# Design review: a helical minibinder for heat shock protein 15

The target was heat shock protein 15, a bacterial RNA-binding protein, and the binder was a three-helix miniprotein of 72 residues.

Target sequence: MKNNMDAKNQGLAKIRLDKWLWAARFYRTRTLAKQAIESGRVHYGGSRVKTSKEISVGDELTIRQGSATAMTEKTVLVEALTAQRGNATAAEVLYSETKESEERRAYYAEQRKLANLARPDNKPNKKERRDLQRFKSSQD

Starting binder: QEEEEEEDDQLMFQLFLQIVENMIRRGDFSPRRLRIYRRLRNYLYRRYRRRYGRRGRERFERLIREALEEVQ

A model of the two together, with the target as the first chain:
Amino acid sequence: MKNNMDAKNQGLAKIRLDKWLWAARFYRTRTLAKQAIESGRVHYGGSRVKTSKEISVGDELTIRQGSATAMTEKTVLVEALTAQRGNATAAEVLYSETKESEERRAYYAEQRKLANLARPDNKPNKKERRDLQRFKSSQD
Amino acid sequence: QEEEEEEDDQLMFQLFLQIVENMIRRGDFSPRRLRIYRRLRNYLYRRYRRRYGRRGRERFERLIREALEEVQ
Repeated sequence: MKNNMDAKNQGLAKIRLDKWLWAARFYRTRTLAKQAIESGRVHYGGSRVKTSKEISVGDELTIRQGSATAMTEKTVLVEALTAQRGNATAAEVLYSETKESEERRAYYAEQRKLANLARPDNKPNKKERRDLQRFKSSQD
Repeated sequence: QEEEEEEDDQLMFQLFLQIVENMIRRGDFSPRRLRIYRRLRNYLYRRYRRRYGRRGRERFERLIREALEEVQ
């Protein structure tokens, strides 16, 4: 006797973007997710969309989070769909960040670190200066 | 509490099947998708081992094979 509750029969072909963002734990509530879509903090395939937008596995989203002074941006591929907001592990497996997006975030994190070292009041201390010198010397 | 853990396990298994099916049907085994696959597999192995003891890994692997054969 076949079980009509198997994953294939329950698979979602698509889901509302606001619900998915909530299930993926980008926003604490669906209302906040809708507001993020309305304000242009979430793009689908590079473009703004309406809050009624539905998405499918394989779609690309760009999501901006944070304050005006500490905004971050991730570009992710939708890996799975669910109408349930599970635990943190379940949320993290719903998407994967693109390699380009990861590299971009790492680049800007490094630029912020270098800018901090260059500030007049944050000169490298003697130890940090020696560490940087040692690193360069090891390259011959 | 037991019912809540069951619901979490069912969700994780459904997500695992979605991801495996998509990787196989699309032929997309990128490092980031393999990382997600391994994370889910490891989570489910731990849960099945707790529930079924030493035979939990074998049971989990059997369920995966059967599900994938039916998806063809």

The site comprised a target helix (T89, A90, E92, V93, L94), nearby strand residues (L77, S96) and loop residues including V57, E79, A80, L81 and N87. The binder faced it with helices 1 and 2.

All structures and outcomes here were computed, so prediction rather than measurement settled each comparison. Each variant was made from the working design, the best up to that point, and compared with it. Residues below belong to the binder unless marked as the target's.

## 1. R26K/I36R/R39I

Computed binding went down with R26K/I36R/R39I. In helix 2, I36 had rested against target E79 and V93. Arginine kept the valine contact and reached target S96 and the Y95 backbone, but left the glutamate. R39I exchanged a salt bridge to target E92 for packing against target V93, while position 26 stayed peripheral. The starting design was retained.

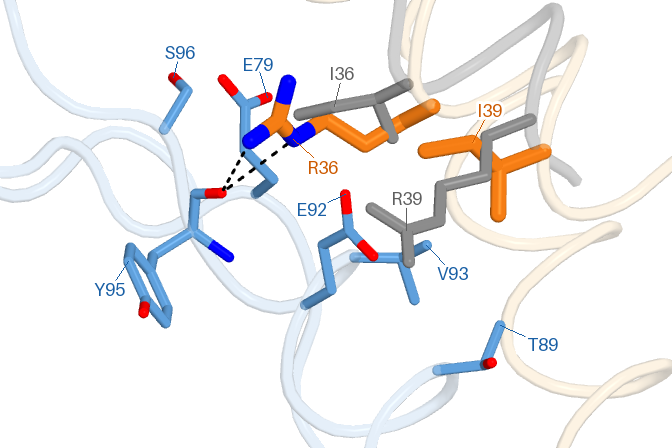
I36R and R39I near target E79, E92, V93 and Y95, with old side chains gray, new ones orange and target residues blue. Throughout, dashed lines are the polar contacts of just the one model drawn; some don't hold up in repeat predictions, and the text doesn't count them.

## 2. L15I/I36N

L15I/I36N was predicted to weaken binding greatly. In helix 1, I15 kept leucine's contact with target L94 and traded target A90 for V93. N36 lost target E79 and only grazed V93, suggesting that a small polar amide covered this surface less well than isoleucine.

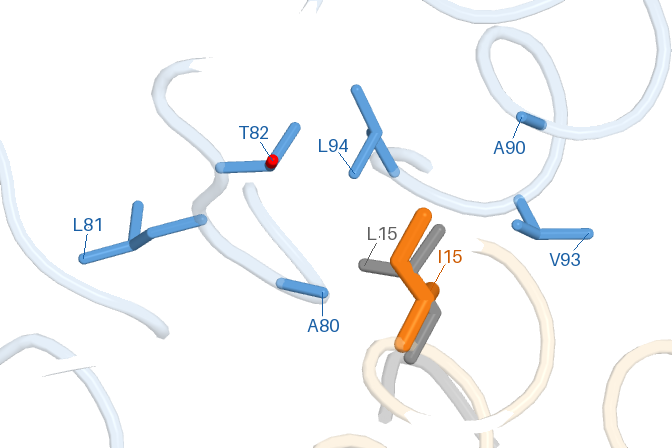
L15I beside target A90, V93 and L94.

## 3. L17W/I36Y/R39H

The calculation strongly disfavored L17W/I36Y/R39H. It yielded no reliable bound arrangement, so new contacts could not be read. L17 had no consistent target partner. Tyrosine may have crowded position 36, and histidine, shorter than arginine and mostly neutral, was unlikely to preserve the bridge to target E92.

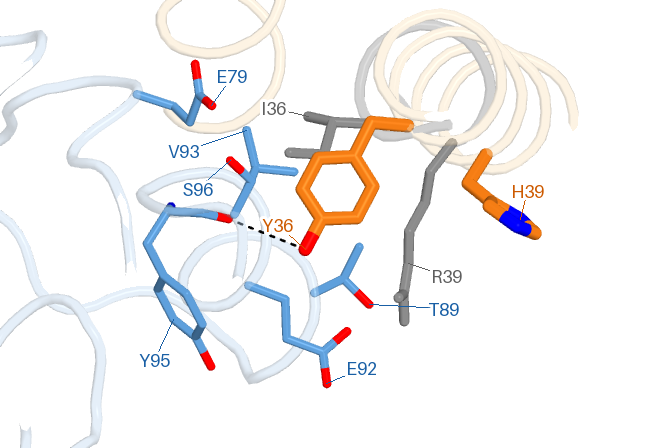
I36Y and R39H with target E79, E92 and V93.

## 4. L11V/I19L/R33I

L11V/I19L/R33I underperformed badly in silico, and its placement on the target was uncertain. L11 had lain against target Q84 and A90, I19 had made only glancing contacts, and R33 had paired with target E79. Shorter reach at position 11, or loss of that charge pair without a replacement, could have contributed.

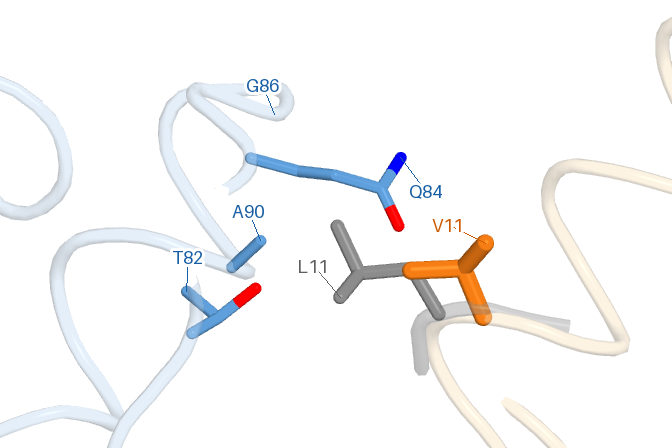
L11V overlaid on the earlier design's pose, near target T82, Q84 and A90.

## 5. N22R/I36N

Predicted affinity was much lower for N22R/I36N. In helix 1, N22 had only brushed target V57 and E79, whereas arginine packed against the first and formed a salt bridge with the second. N36 kept target V93 but lost E79. Since position 22 gained contacts, I36N seemed the likelier liability.

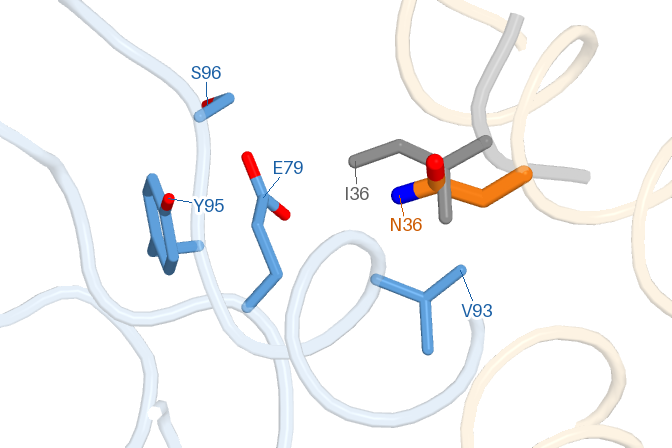
I36N with target E79, V93 and S96.

## 6. N22R/R33L

Computed binding went up with N22R/R33L. R22 lay against target V57 and engaged target E79 through both a salt bridge and a backbone hydrogen bond. L33 gave up the bridge R33 had made, but R32 took up one with the same glutamate, releasing its hydrogen bond to target S96.

Target E79 thus had an arginine from each of two helices, a plausible source of the gain, although neither mutation was tested alone. This variant became the working design.

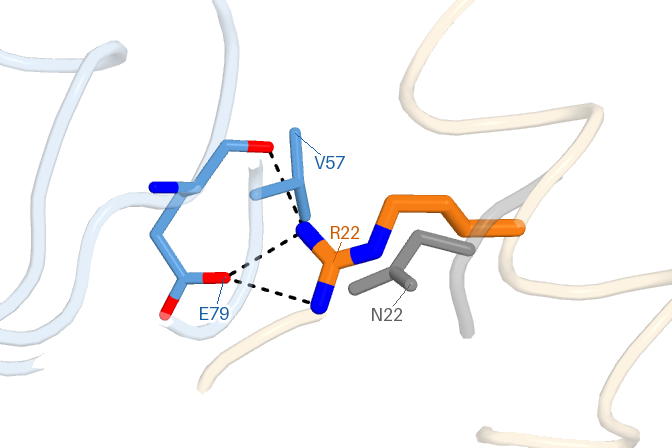
N22R beside target V57 and E79.

## 7. Q18F/R22H/I36Y

Q18F/R22H/I36Y was predicted to weaken binding sharply, and no dependable complex emerged. Q18 had hydrogen-bonded to the backbone of target L81, which a phenylalanine side chain cannot do. Histidine probably lacked the reach and charge to hold target E79, and tyrosine again added bulk at position 36.

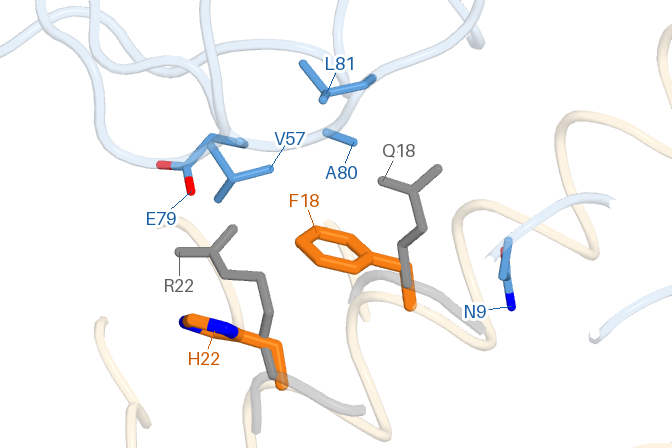
Q18F and R22H superimposed on the earlier design's pose, with target V57, E79, A80 and L81.

## 8. D8E/L33R/I36R

D8E/L33R/I36R fell far behind the working design in silico. E8 largely lost the contact D8 had with target N87. R33 regained its bridge to target E79, but R22 lost its own. R36 added hydrogen bonds to the target backbone at E92, V93 and Y95. The contacts alone did not explain so large a drop; clustering positive charges at 32, 33 and 36 may have been costly.

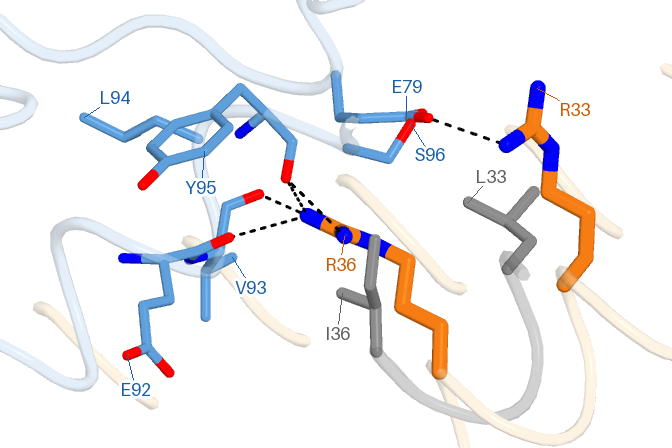
I36R and L33R near target E79, E92, V93 and Y95.

## 9. Q1S/R39I/E61L

With Q1S/R39I/E61L, computed binding dropped steeply and the binder could not be placed reliably. Neither Q1 at the terminus nor E61 in helix 3 had consistently touched the target. Removal of the bridge between R39 and target E92 was therefore the most direct explanation, though effects on the fold remained possible.

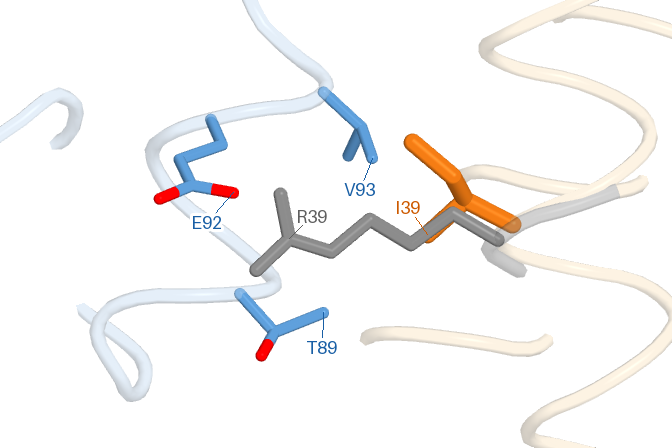
R39I beside target T89, E92 and V93.

## 10. I36N/R39I

I36N/R39I was heavily disfavored by the calculation, which left the binding geometry unresolved. The pair put a polar group where isoleucine had covered target V93 and a hydrocarbon where arginine had met target E92, probably mismatching both.

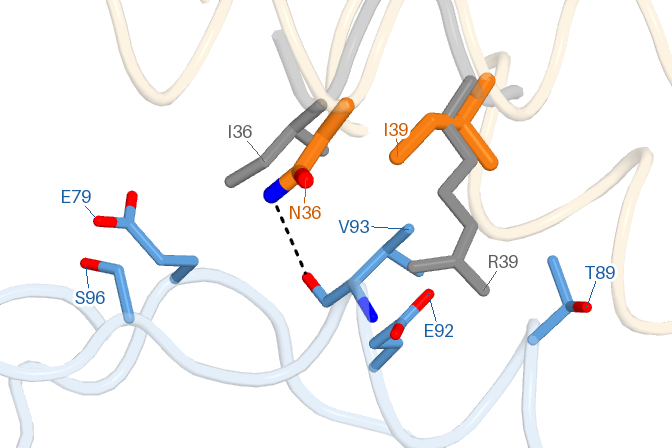
I36N and R39I with target E79, E92 and V93.

## 11. M12V/L15I/V20A

M12V/L15I/V20A outperformed the working design in silico. V12 kept methionine's contact with target A90 but not T89, and I15 added target V93 to A90 and L94. Position 20 stayed off the interface. Elsewhere, D8 gained packing against target G86 and a hydrogen bond to the target N87 backbone, while I19 met target E79.

Compact side chains may have let helix 1 seat more closely, but no single mutation could be credited. All three were carried into the working design.

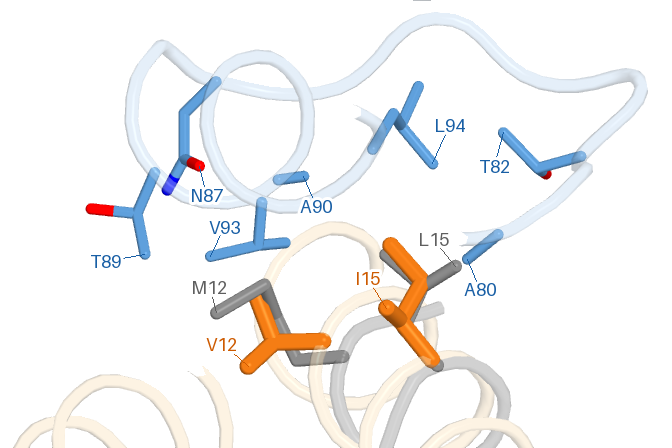
L15I and M12V near target T89, A90, V93 and L94.

## 12. R39I/L40A

Predicted affinity fell a long way with R39I/L40A. I39 touched target E92 and V93 but could not form a salt bridge, and A40 scarcely reached target V93, which leucine had covered. D8 and L11 also lost their respective contacts with target G86 and T82. Packing at position 39 apparently did not substitute for charge.

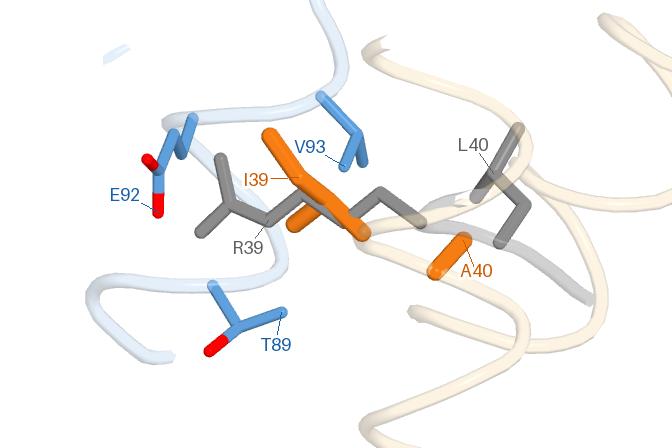
R39I and L40A with target T89, E92 and V93.

## 13. E21N/I36N

E21N/I36N was predicted to bind far more weakly, with no trustworthy model of the complex. E21 had lacked a regular target partner, so suspicion fell on losing the isoleucine against target E79 and V93. Asparagine also tends to destabilize helices, which could have mattered at either position.

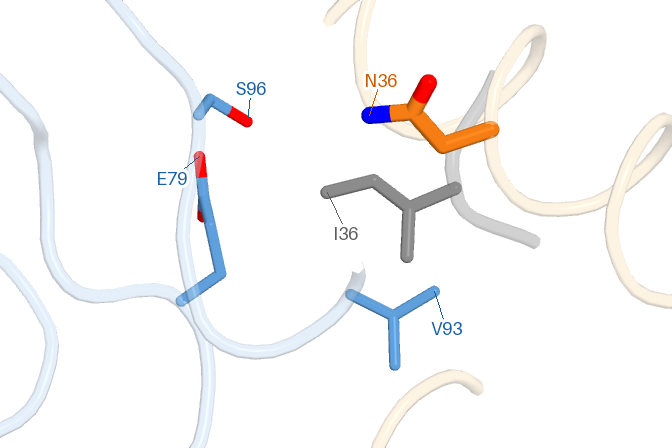
I36N placed on the earlier design's pose, with target E79, V93 and S96.

## 14. I36N/L40A/R50K

The calculation disfavored I36N/L40A/R50K by a wide margin and gave no clear docking position. R50 had been outside the interface. The other mutations removed two nonpolar side chains that helix 2 had laid against target V93, probably leaving it poorly covered.

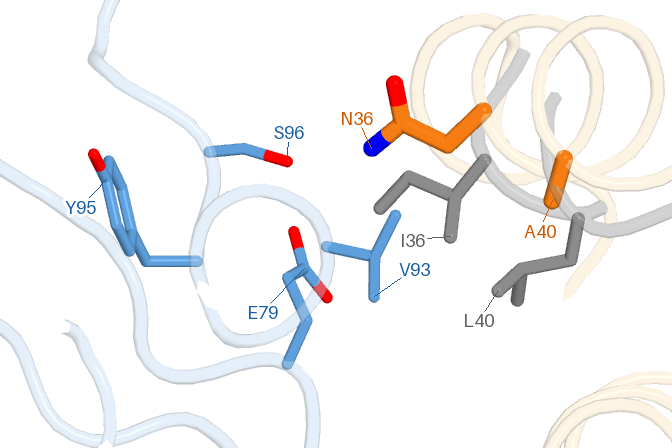
I36N and L40A overlaid on the earlier design's pose, near target E79, V93 and Y95.

## 15. I36N/R59E/I64V

Computed binding went down sharply for I36N/R59E/I64V. N36 lost target V93 and only skimmed E79 and S96. The binder shifted, and I19 and R32 no longer packed against target E79. Positions 59 and 64, in helix 3, had no lasting target contact before or after, which again pointed to I36N.

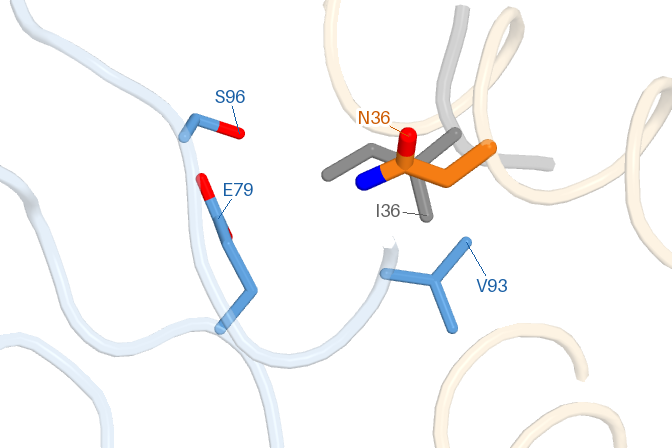
I36N beside target E79, V93 and S96.

## 16. V12L/L33N/R39N

V12L/L33N/R39N greatly underperformed in silico. The larger L12 spread from target A90 onto T89 and V93, but neither asparagine engaged the target, and the bridge to target E92 disappeared. The binder moved, losing packing against target G86 and E79, although R32 regained its hydrogen bond to target S96. Both the lost charge and the added bulk were plausible causes.

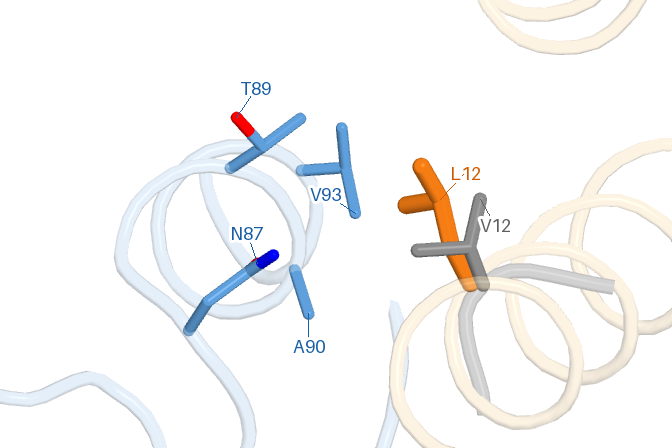
V12L with target N87, T89, A90 and V93.

## 17. I15L/L40A/I64V

Predicted affinity was essentially unchanged by I15L/L40A/I64V. L15 met target A90, V93 and L94 as isoleucine had, A40 nearly lost target V93, and V64 stayed off the interface. As the binder shifted, R32 and R39 lost some packing, but V12 reached target T89, I19 reached target V93 and R35 formed a salt bridge with target E102. These gains may have offset the losses. The working design was kept.

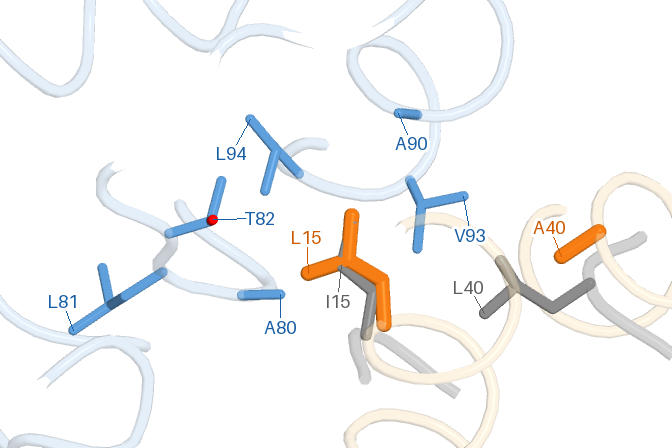
I15L and L40A near target A90, V93 and L94.

## The final design

The best design was variant 11, carrying M12V/L15I/V20A/N22R/R33L relative to the start. Its computed binding was far better than the starting binder's, and its interface was predicted with confidence.

Final binder: QEEEEEEDDQLVFQIFLQIAERMIRRGDFSPRLLRIYRRLRNYLYRRYRRRYGRRGRERFERLIREALEEVQ

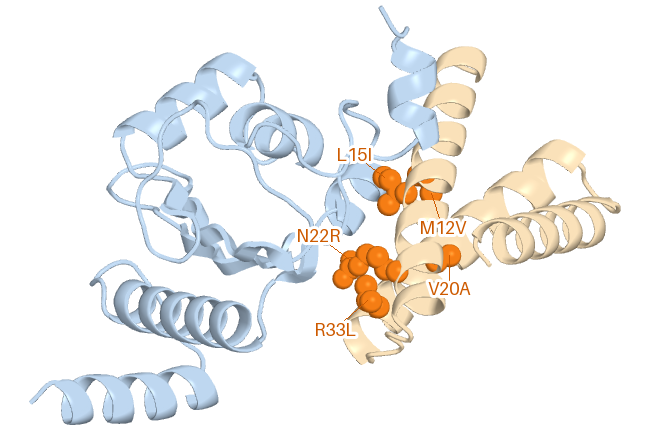
The whole final complex, with the target pale blue, the binder pale orange and side chains that differ from the start as orange spheres.

## What this target wants from a binder

The predictions favored a compact nonpolar center against target A90, V93 and L94, supplied by L11, V12, I15, I36 and L40. Position 15 appeared to accept leucine or isoleucine, and alanine at 40 was tolerated in one combination. Isoleucine was preferred at 36, where every variant carrying asparagine, tyrosine or arginine lost ground.

Around that center, the predictions favored arginines facing the target's glutamates: R22 and R32 at target E79, and R39 at target E92. Polar side chains secured the loop, with Q18 hydrogen-bonding to the target L81 backbone, and D8 and Y43 to target N87.

The changes most consistently disfavored were replacing I36 and removing the charge at 39, even when new contacts appeared in return. Because mutations always came in groups, these preferences for individual positions remain inferences.